Biochemist: How does a small protein grip a surface that mixes acidic side chains, which are costly to pull out of water, with exposed backbone and a few greasy patches? That is the problem at this site on an Acinetobacter transposase.

The target sequence: MNNKEFVKELINTVSDEYIDTYQQIYSSTLIDNKIKKDPYWFDALTFYQSLSQKDKETLFKIIKQTTIDSTSTILGIIDGPVSLNQISGDFTLTYTENEKTIILNGDLQDEFLTQITERNSSQ

The starting minibinder, 93 residues long: NLQAEILLVQLAYAARNLAAVEADVRAQSDEPAIAKNERRVDILQRRVDRRARKAREGRGRMSKAEVERLDEMIASAQEAIQRIRAQIEELRQ

Structure prediction before any mutation:
């Protein structure tokens, strides 16, 4: 495991798999009596179902961009350039497998931005 | 050009981070905060320097507009770094 491999699998999970999962949830979930009793999901599904197809597509473009920006910011915090309020220390992200430990952070944000940009250019 | 796109995105994030560091330096004057902000600038300096090298190496494959935009962003980031380091030096007097 190195930072490039970690970032590749991170993008697959948060940008591809999770976004696809949410698109499927919003497109296929019926508003039944259980959903009507859930204030968040009742509002969310009612709102989504009121949107045109074009607006549904725009919504998920916004969600995907927000996910990418949030992930980049979190990686910047772990690498150091982005600060958390009232925290003066540094963070270290380690990966341990079979009793071997490596440090993953330092360039995670830059590697993430490289791979995201490469993916967007191939579409 | 893909290399230019990558560099432009990376430099945009560096610019945002430098602006945040500069604001933090103005707001915080105790030594732990000064030391933290200096480490942040050091990381950002190394990133900007690496991106400047990659821009020079790729110049022949980029359009004039891409080169000019990259040169502008690199110069602006370097000016911000110099300004922040001067502010940190002042706080330590």
């Amino acid at each position: 495991m190195n930072n490039k491999e970690f970032v590749k699998e991170l993008i697959n999970t948060v940008s591809d798999e999770y976004i696809d999962t949410y698109q499927q949830i919003y497109s296929s979930t019926l508003i039944d009596n259980k959903i009507k009793k859930d204030p968040y999901w009742f509002d969310a599904l009612t709102f989504y179902q009121s949107l045109s197809q074009k607006d549904k597509e725009t919504l998920f473009k916004i969600i995907k961009q927000t996910t990418i920006d949030s992930t980049s910011t979190i990686l910047g915090i772990i690498d150091g350039p982005v600060s958390l309020n009232q925290i003066s220390g540094d963070f270290t992200l380690t990966y341990t497998e079979n009793e071997k430990t490596i440090i993953l952070n330092g360039d995670l944000q830059d590697e993430f931005l490289t791979q995201i940009t490469e993916r967007n250019s191939s579409q | 050009n893909l290399q230019a796109e990558i560099l432009l995105v990376q430099l945009a994030y560096a610019a945002r981070n430098l602006a945040a560091v500069e604001a933090d330096v103005r707001a915080q004057s105790d030594e732990p905060a000064i030391a933290k902000n200096e480490r942040r600038v050091d990381i950002l300096q190394r990133r900007v320097d690496r991106r400047a090298r990659k821009a020079r190496e790729g110049r022949g494959r980029m359009s004039k507009a891409e080169v000019e935009r990259l040169d502008e962003m690199i110069a602006s980031a370097q000016e911000a770094i110099q300004r922040i380091r001067a502010q940190i030096e002042e706080l330590r007097q």

Structural biologist: The binder faces it with two helices. Every structure and binding verdict here comes from computation, not experiment.

Biochemist: On the binder's first helix, Glu5 hydrogen-bonds to target Ser121, while Gln10 bonds to Thr114 and the Asp110 backbone and rests on Leu113. Does mutating Glu5 to Trp and Gln10 to Met lose affinity?

Structural biologist: Yes, predicted affinity is lost, and no reliable pose emerges. Methionine cannot replace glutamine's hydrogen bonds, though either mutation could be responsible.

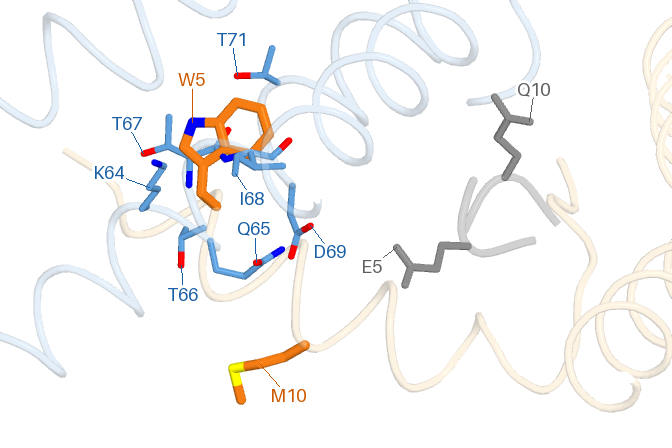
Glu5 to Trp and Gln10 to Met overlaid on the parent pose, with target Lys64 through Asp69 and Thr71; old side chains are gray, new ones orange and target residues blue. Dashes in these pictures mark polar contacts in a single prediction; the discussion ignores those that don't recur across predictions.

Biochemist: Lys36, on the second helix, touches target Ser88, bonds to the Gly89 backbone and pairs with Asp90. What is expected of Lys36 to Tyr?

Structural biologist: Likely impaired binding, with an uncertain placement. Losing the positive charge beside Asp90 is a plausible cause.

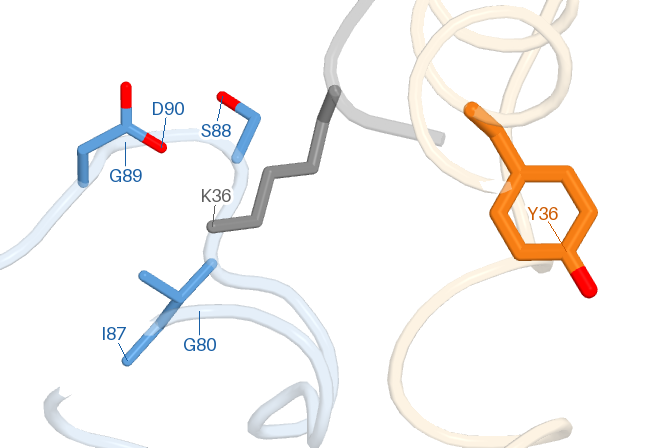
Lys36 to Tyr overlaid on the parent pose, with target Ser88, Gly89 and Asp90.

Biochemist: On the first helix, Tyr13 bonds to target Asp69 and contacts Ser72 and Leu113, while Asn17 touches Pro81. Is binding better after Tyr13 to Asn with Asn17 to Leu?

Structural biologist: It's predicted to be worse, without a dependable pose. Asparagine may cover Leu113 poorly, but the two effects can't be separated.

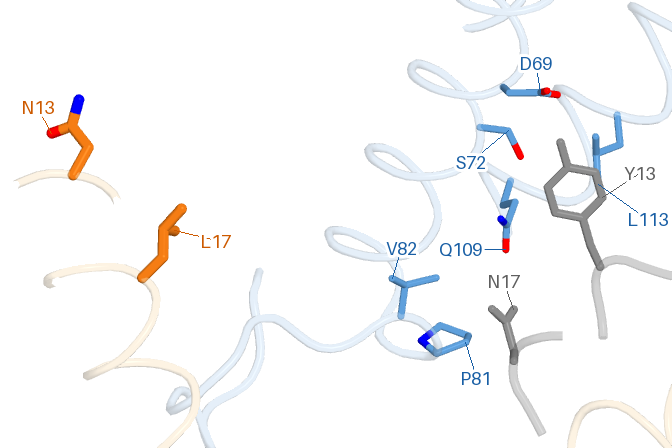
Tyr13 to Asn and Asn17 to Leu overlaid on the parent pose, with target Asp69, Pro81 and Leu113.

Biochemist: Leu2 lies against target Thr117 and Glu118. I only have budget for improvements. Does Leu2 to Phe qualify?

Structural biologist: It doesn't; computed binding goes down, and the docking is uncertain. A rigid ring may fit this spot less well than leucine.

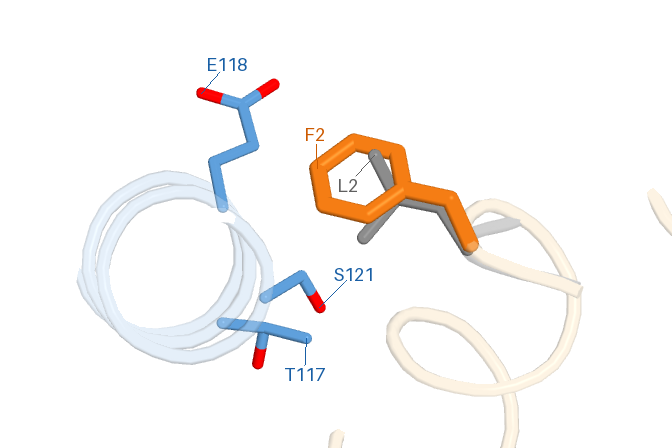
Leu2 to Phe, with target Thr117, Glu118 and Ser121.

Biochemist: Gln10 reaches target Asp110, Leu113 and Thr114, and Arg51 forms a salt bridge with Asp110. Is Gln10 to Ser with Arg51 to Lys an upgrade?

Structural biologist: No, a predicted downgrade, with no settled pose. Both replacements are shorter, and either might fall short of its partners.

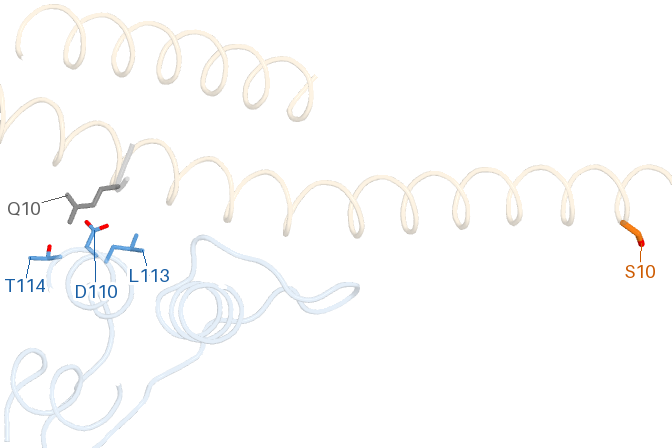
Gln10 to Ser overlaid on the parent pose, with target Asp110, Leu113 and Thr114.

Biochemist: Arg47, on the second helix, pairs with target Asp79 and Asp110, bonds to Gln109 and the Gly106 backbone, and touches Pro81. How would you classify Arg47 to Lys?

Structural biologist: Affinity-enhancing in the model, so it enters the parent sequence. Lysine keeps Gly106 and Asp110, gives up the rest and gains a salt bridge to Asp107. Binder Glu5 also loses its bond to Ser121. The compact amine may suit this acidic cluster better than arginine's broad guanidinium.

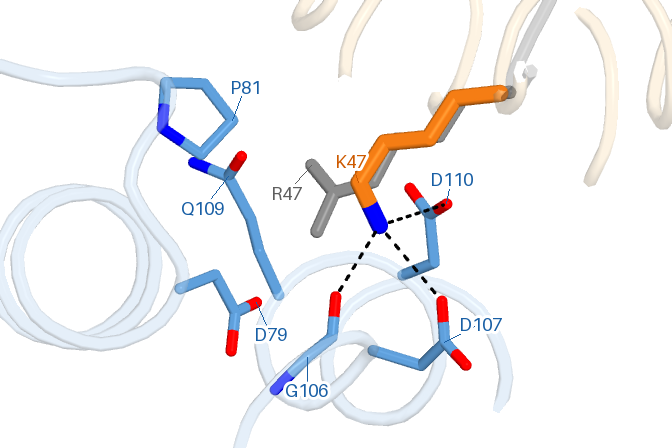
Arg47 to Lys, with target Asp79, Gly106, Asp107 and Asp110.

Biochemist: Asn1 has no steady target contact, and Ala33 only grazes Ser88. Does Asn1 to Ser with Ala33 to Phe lose affinity?

Structural biologist: No, it gains predicted affinity, and both mutations carry forward. Ser1 stays uninvolved, while Phe33 lies across the target loop at Gln86, Ile87 and Ser88. That added burial is the likelier reason, though this step doesn't isolate it.

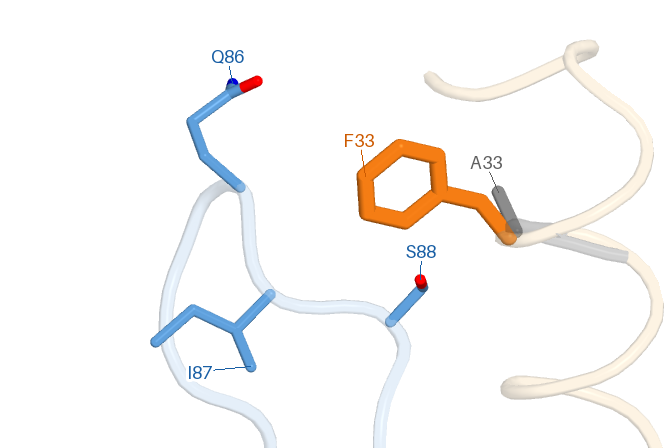
Ala33 to Phe, with target Gln86, Ile87 and Ser88.

Biochemist: Glu5 now just brushes target Thr117 and Ser121, and Phe33 covers that loop. What is the expected outcome of Glu5 to His with Phe33 to Val?

Structural biologist: Likely much impaired relative to the parent sequence, with no trustworthy pose. Valine may be too small to cover the loop, but histidine could share the blame.

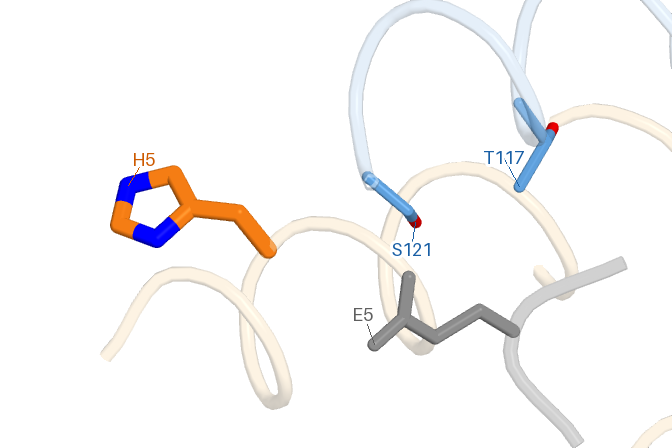
Glu5 to His overlaid on the parent pose, with target Thr117 and Ser121.

Biochemist: Leu2 still sits on target Thr117 and Glu118. Is binding better after Leu2 to Glu, or not?

Structural biologist: It's predicted to be far worse, and the placement is unresolved. Glutamate may repel Glu118. Taken with the phenylalanine result, this suggests a preference for a moderately sized aliphatic side chain.

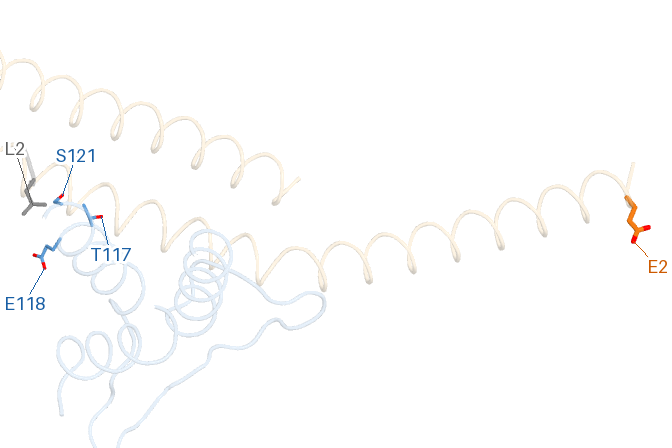
Leu2 to Glu overlaid on the parent pose, with target Thr117, Glu118 and Ser121.

Biochemist: Ala20, on the first helix, has no steady contact, and Arg50, on the second, pairs with target Asp107. Does Ala20 to Gly with Arg50 to Glu earn a place in my budget?

Structural biologist: It qualifies; computed binding goes up, and both join the parent sequence. Neither new residue steadily touches the target, and a salt bridge disappears, so the contacts don't explain the gain.

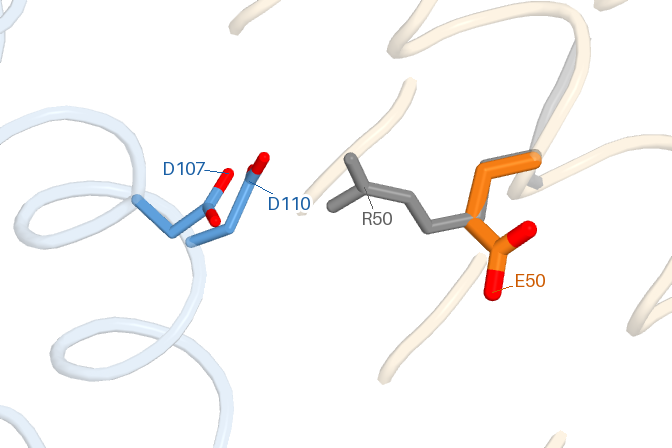
Arg50 to Glu, with target Asp107 and Asp110.

Biochemist: Tyr13 still contacts target Asp69, Ser72 and Leu113. Is Tyr13 to Val an upgrade?

Structural biologist: Yes, a predicted upgrade, and it is kept. Valine gives up Asp69 and Ser72 and nestles against Gln109 and Leu113. A compact nonpolar group may let the helix seat better, which the polar asparagine tried earlier might not do.

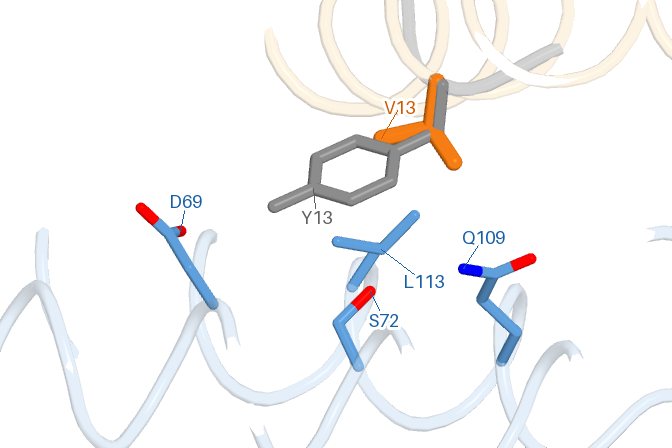
Tyr13 to Val, with target Asp69, Ser72, Gln109 and Leu113.

Biochemist: On the second helix, Arg40 bonds to the target's Pro81 backbone and leans on Pro81 and Ser83, while Ile43 covers Gly80 and Pro81. Classify Arg40 to Pro with Ile43 to Val.

Structural biologist: Strongly affinity-reducing by prediction, with no convincing pose. Proline cannot donate that hydrogen bond and may distort the helix, while valine offers less surface. Either could matter.

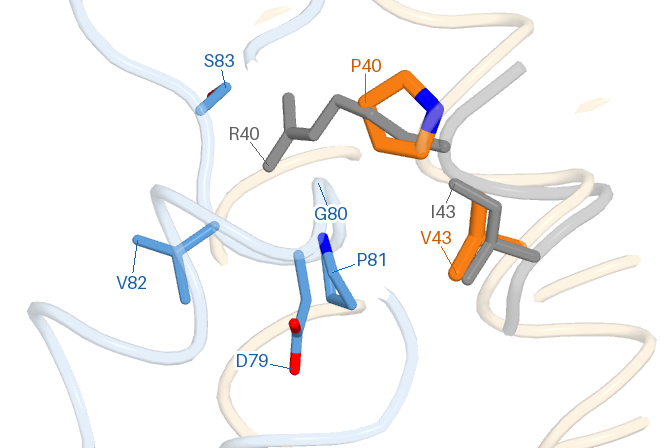
Arg40 to Pro and Ile43 to Val, with target Gly80, Pro81 and Ser83.

Biochemist: Take Arg40 alone, with those contacts to Pro81 and Ser83. Does Arg40 to Lys lose affinity?

Structural biologist: Yes, the predicted loss is large. Lysine bonds to Ser83 but lets go of Pro81. Binder Ile43 also loses Gly80, though Lys36 gains packing against Gly89. Charge alone seems insufficient; arginine's reach and flat head probably hold this loop.

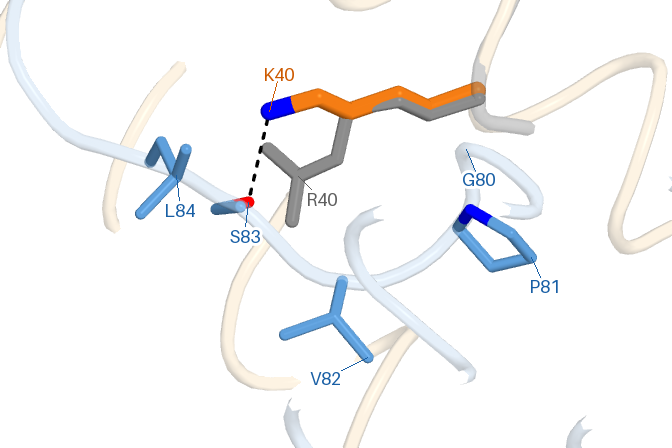
Arg40 to Lys, with target Gly80, Pro81 and Ser83.

Biochemist: Val21, on the first helix, only skims target Pro81. What do you expect from Val21 to Ala?

Structural biologist: Likely comparable binding, so the parent sequence stands. Alanine makes no steady contact, and binder Arg40 loses its packing on Pro81. Position 21 appears peripheral.

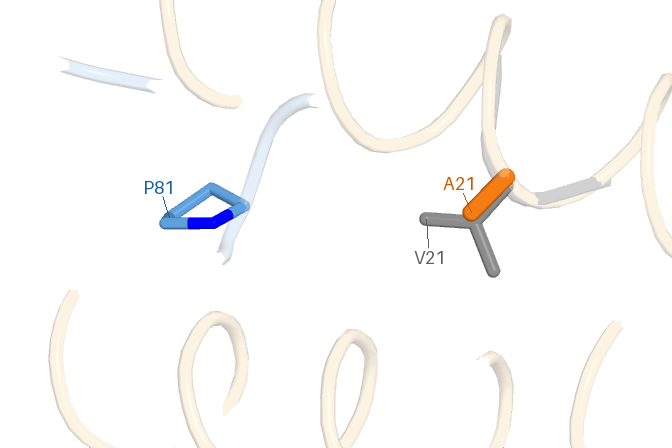
Val21 to Ala, with target Pro81.

Biochemist: Val13 touches target Gln109 and Leu113, and Lys47 engages Gly106, Asp107 and Asp110. Is binding better after reverting Val13 to Tyr and Lys47 to Arg?

Structural biologist: It's far worse in the model. Tyrosine regains Asp69 and Ser72, and arginine trades Asp107 for Asp79 and Gln109. More contacts needn't mean a better fit. The smaller residues may seat better, consistent with their separate gains earlier.

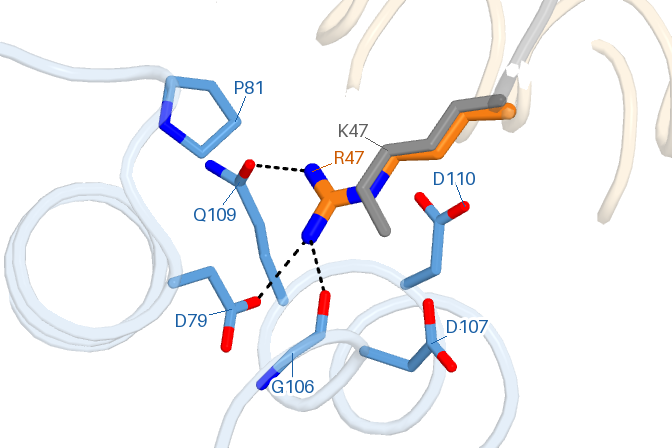
Lys47 to Arg, with target Asp79, Asp107, Gln109 and Asp110.

Biochemist: Glu5 has only glancing contact with target Thr117 and Ser121, and Lys47 bridges Asp107 and Asp110. Does Glu5 to Arg with Lys47 to Arg qualify for my budget?

Structural biologist: It doesn't; computed binding drops sharply, leaving the pose uncertain. That fits a preference for lysine at 47, but Arg5's own effect is unknown.

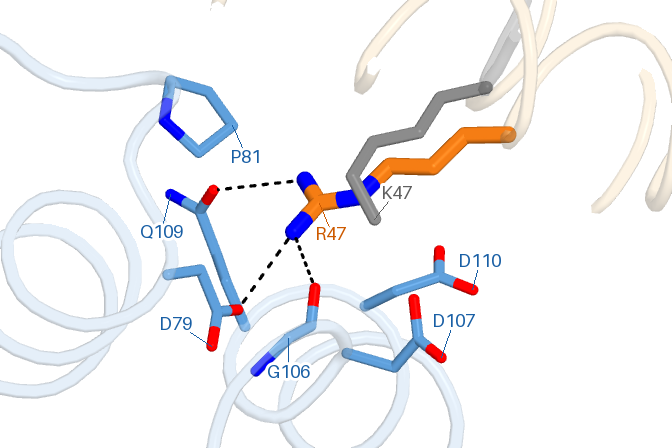
Lys47 to Arg, with target Gly106, Asp107 and Asp110.

Biochemist: Gln10 bonds to target Thr114 and the Asp110 backbone, and Lys47 pairs with Asp107 and Asp110. Is Gln10 to Tyr with Lys47 to Tyr an upgrade?

Structural biologist: No, a large predicted downgrade, with no credible pose. Two bulky rings replace an amide and a positive charge, probably disrupting the polar network around Asp110, though their shares are unclear.

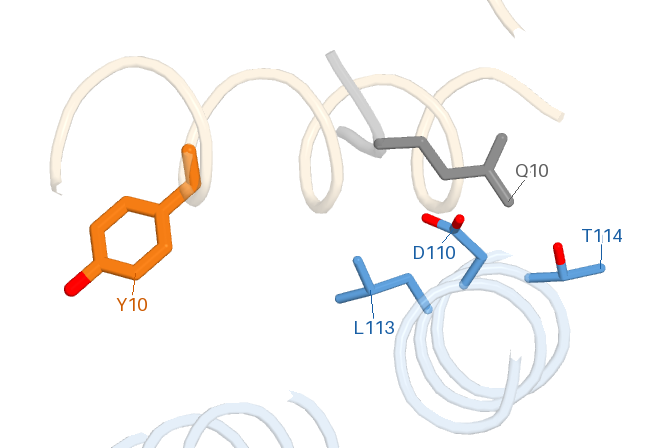
Gln10 to Tyr overlaid on the parent pose, with target Asp110, Leu113 and Thr114.

Biochemist: Which design comes out best overall?

Structural biologist: The one carrying Ser1, Val13, Gly20, Phe33, Lys47 and Glu50. It is predicted to bind far better than the start, with a confidently modelled interface.

Its sequence: SLQAEILLVQLAVAARNLAGVEADVRAQSDEPFIAKNERRVDILQRKVDERARKAREGRGRMSKAEVERLDEMIASAQEAIQRIRAQIEELRQ

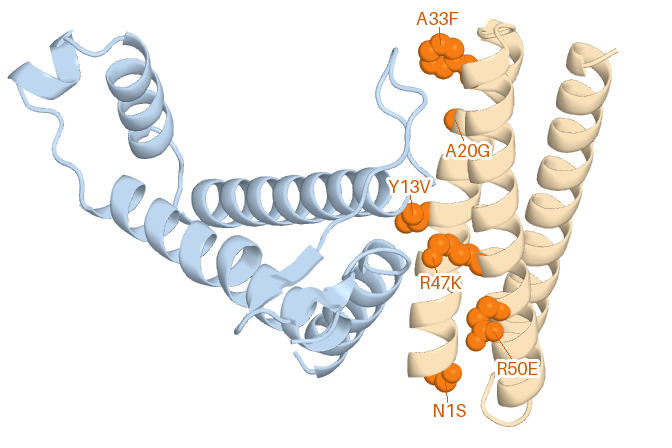
The whole final complex, with the target pale blue, the binder pale orange and side chains that differ from the start as orange spheres.

Biochemist: So what does this target want from a binder?

Structural biologist: On the first helix, the predictions favor aliphatic side chains, with Leu2, Ile6, Val9 and Val13 lining the target helix from Gln109 to Glu118. Among them, Gln10 supplies hydrogen bonds to Asp110 and Thr114, although it was only ever changed alongside another residue. Asn17 and Asp24 add bonds to target Gln109 and Ser83.

On the second helix, they favor specific positive residues: lysine at 47 between target Asp107 and Asp110, arginine at 40 against the Pro81 backbone, and lysine at 36 beside Asp90. Binder Arg39 and Arg51 add salt bridges, Ile43 and Leu44 cover target Pro81, and an aromatic at 33 probably helps over Ile87. The bridge from position 50 appears dispensable.

They argue against an acid or phenylalanine at 2, tyrosine at 13 or 36, and treating lysine and arginine as interchangeable, since positions 40 and 47 prefer opposite choices.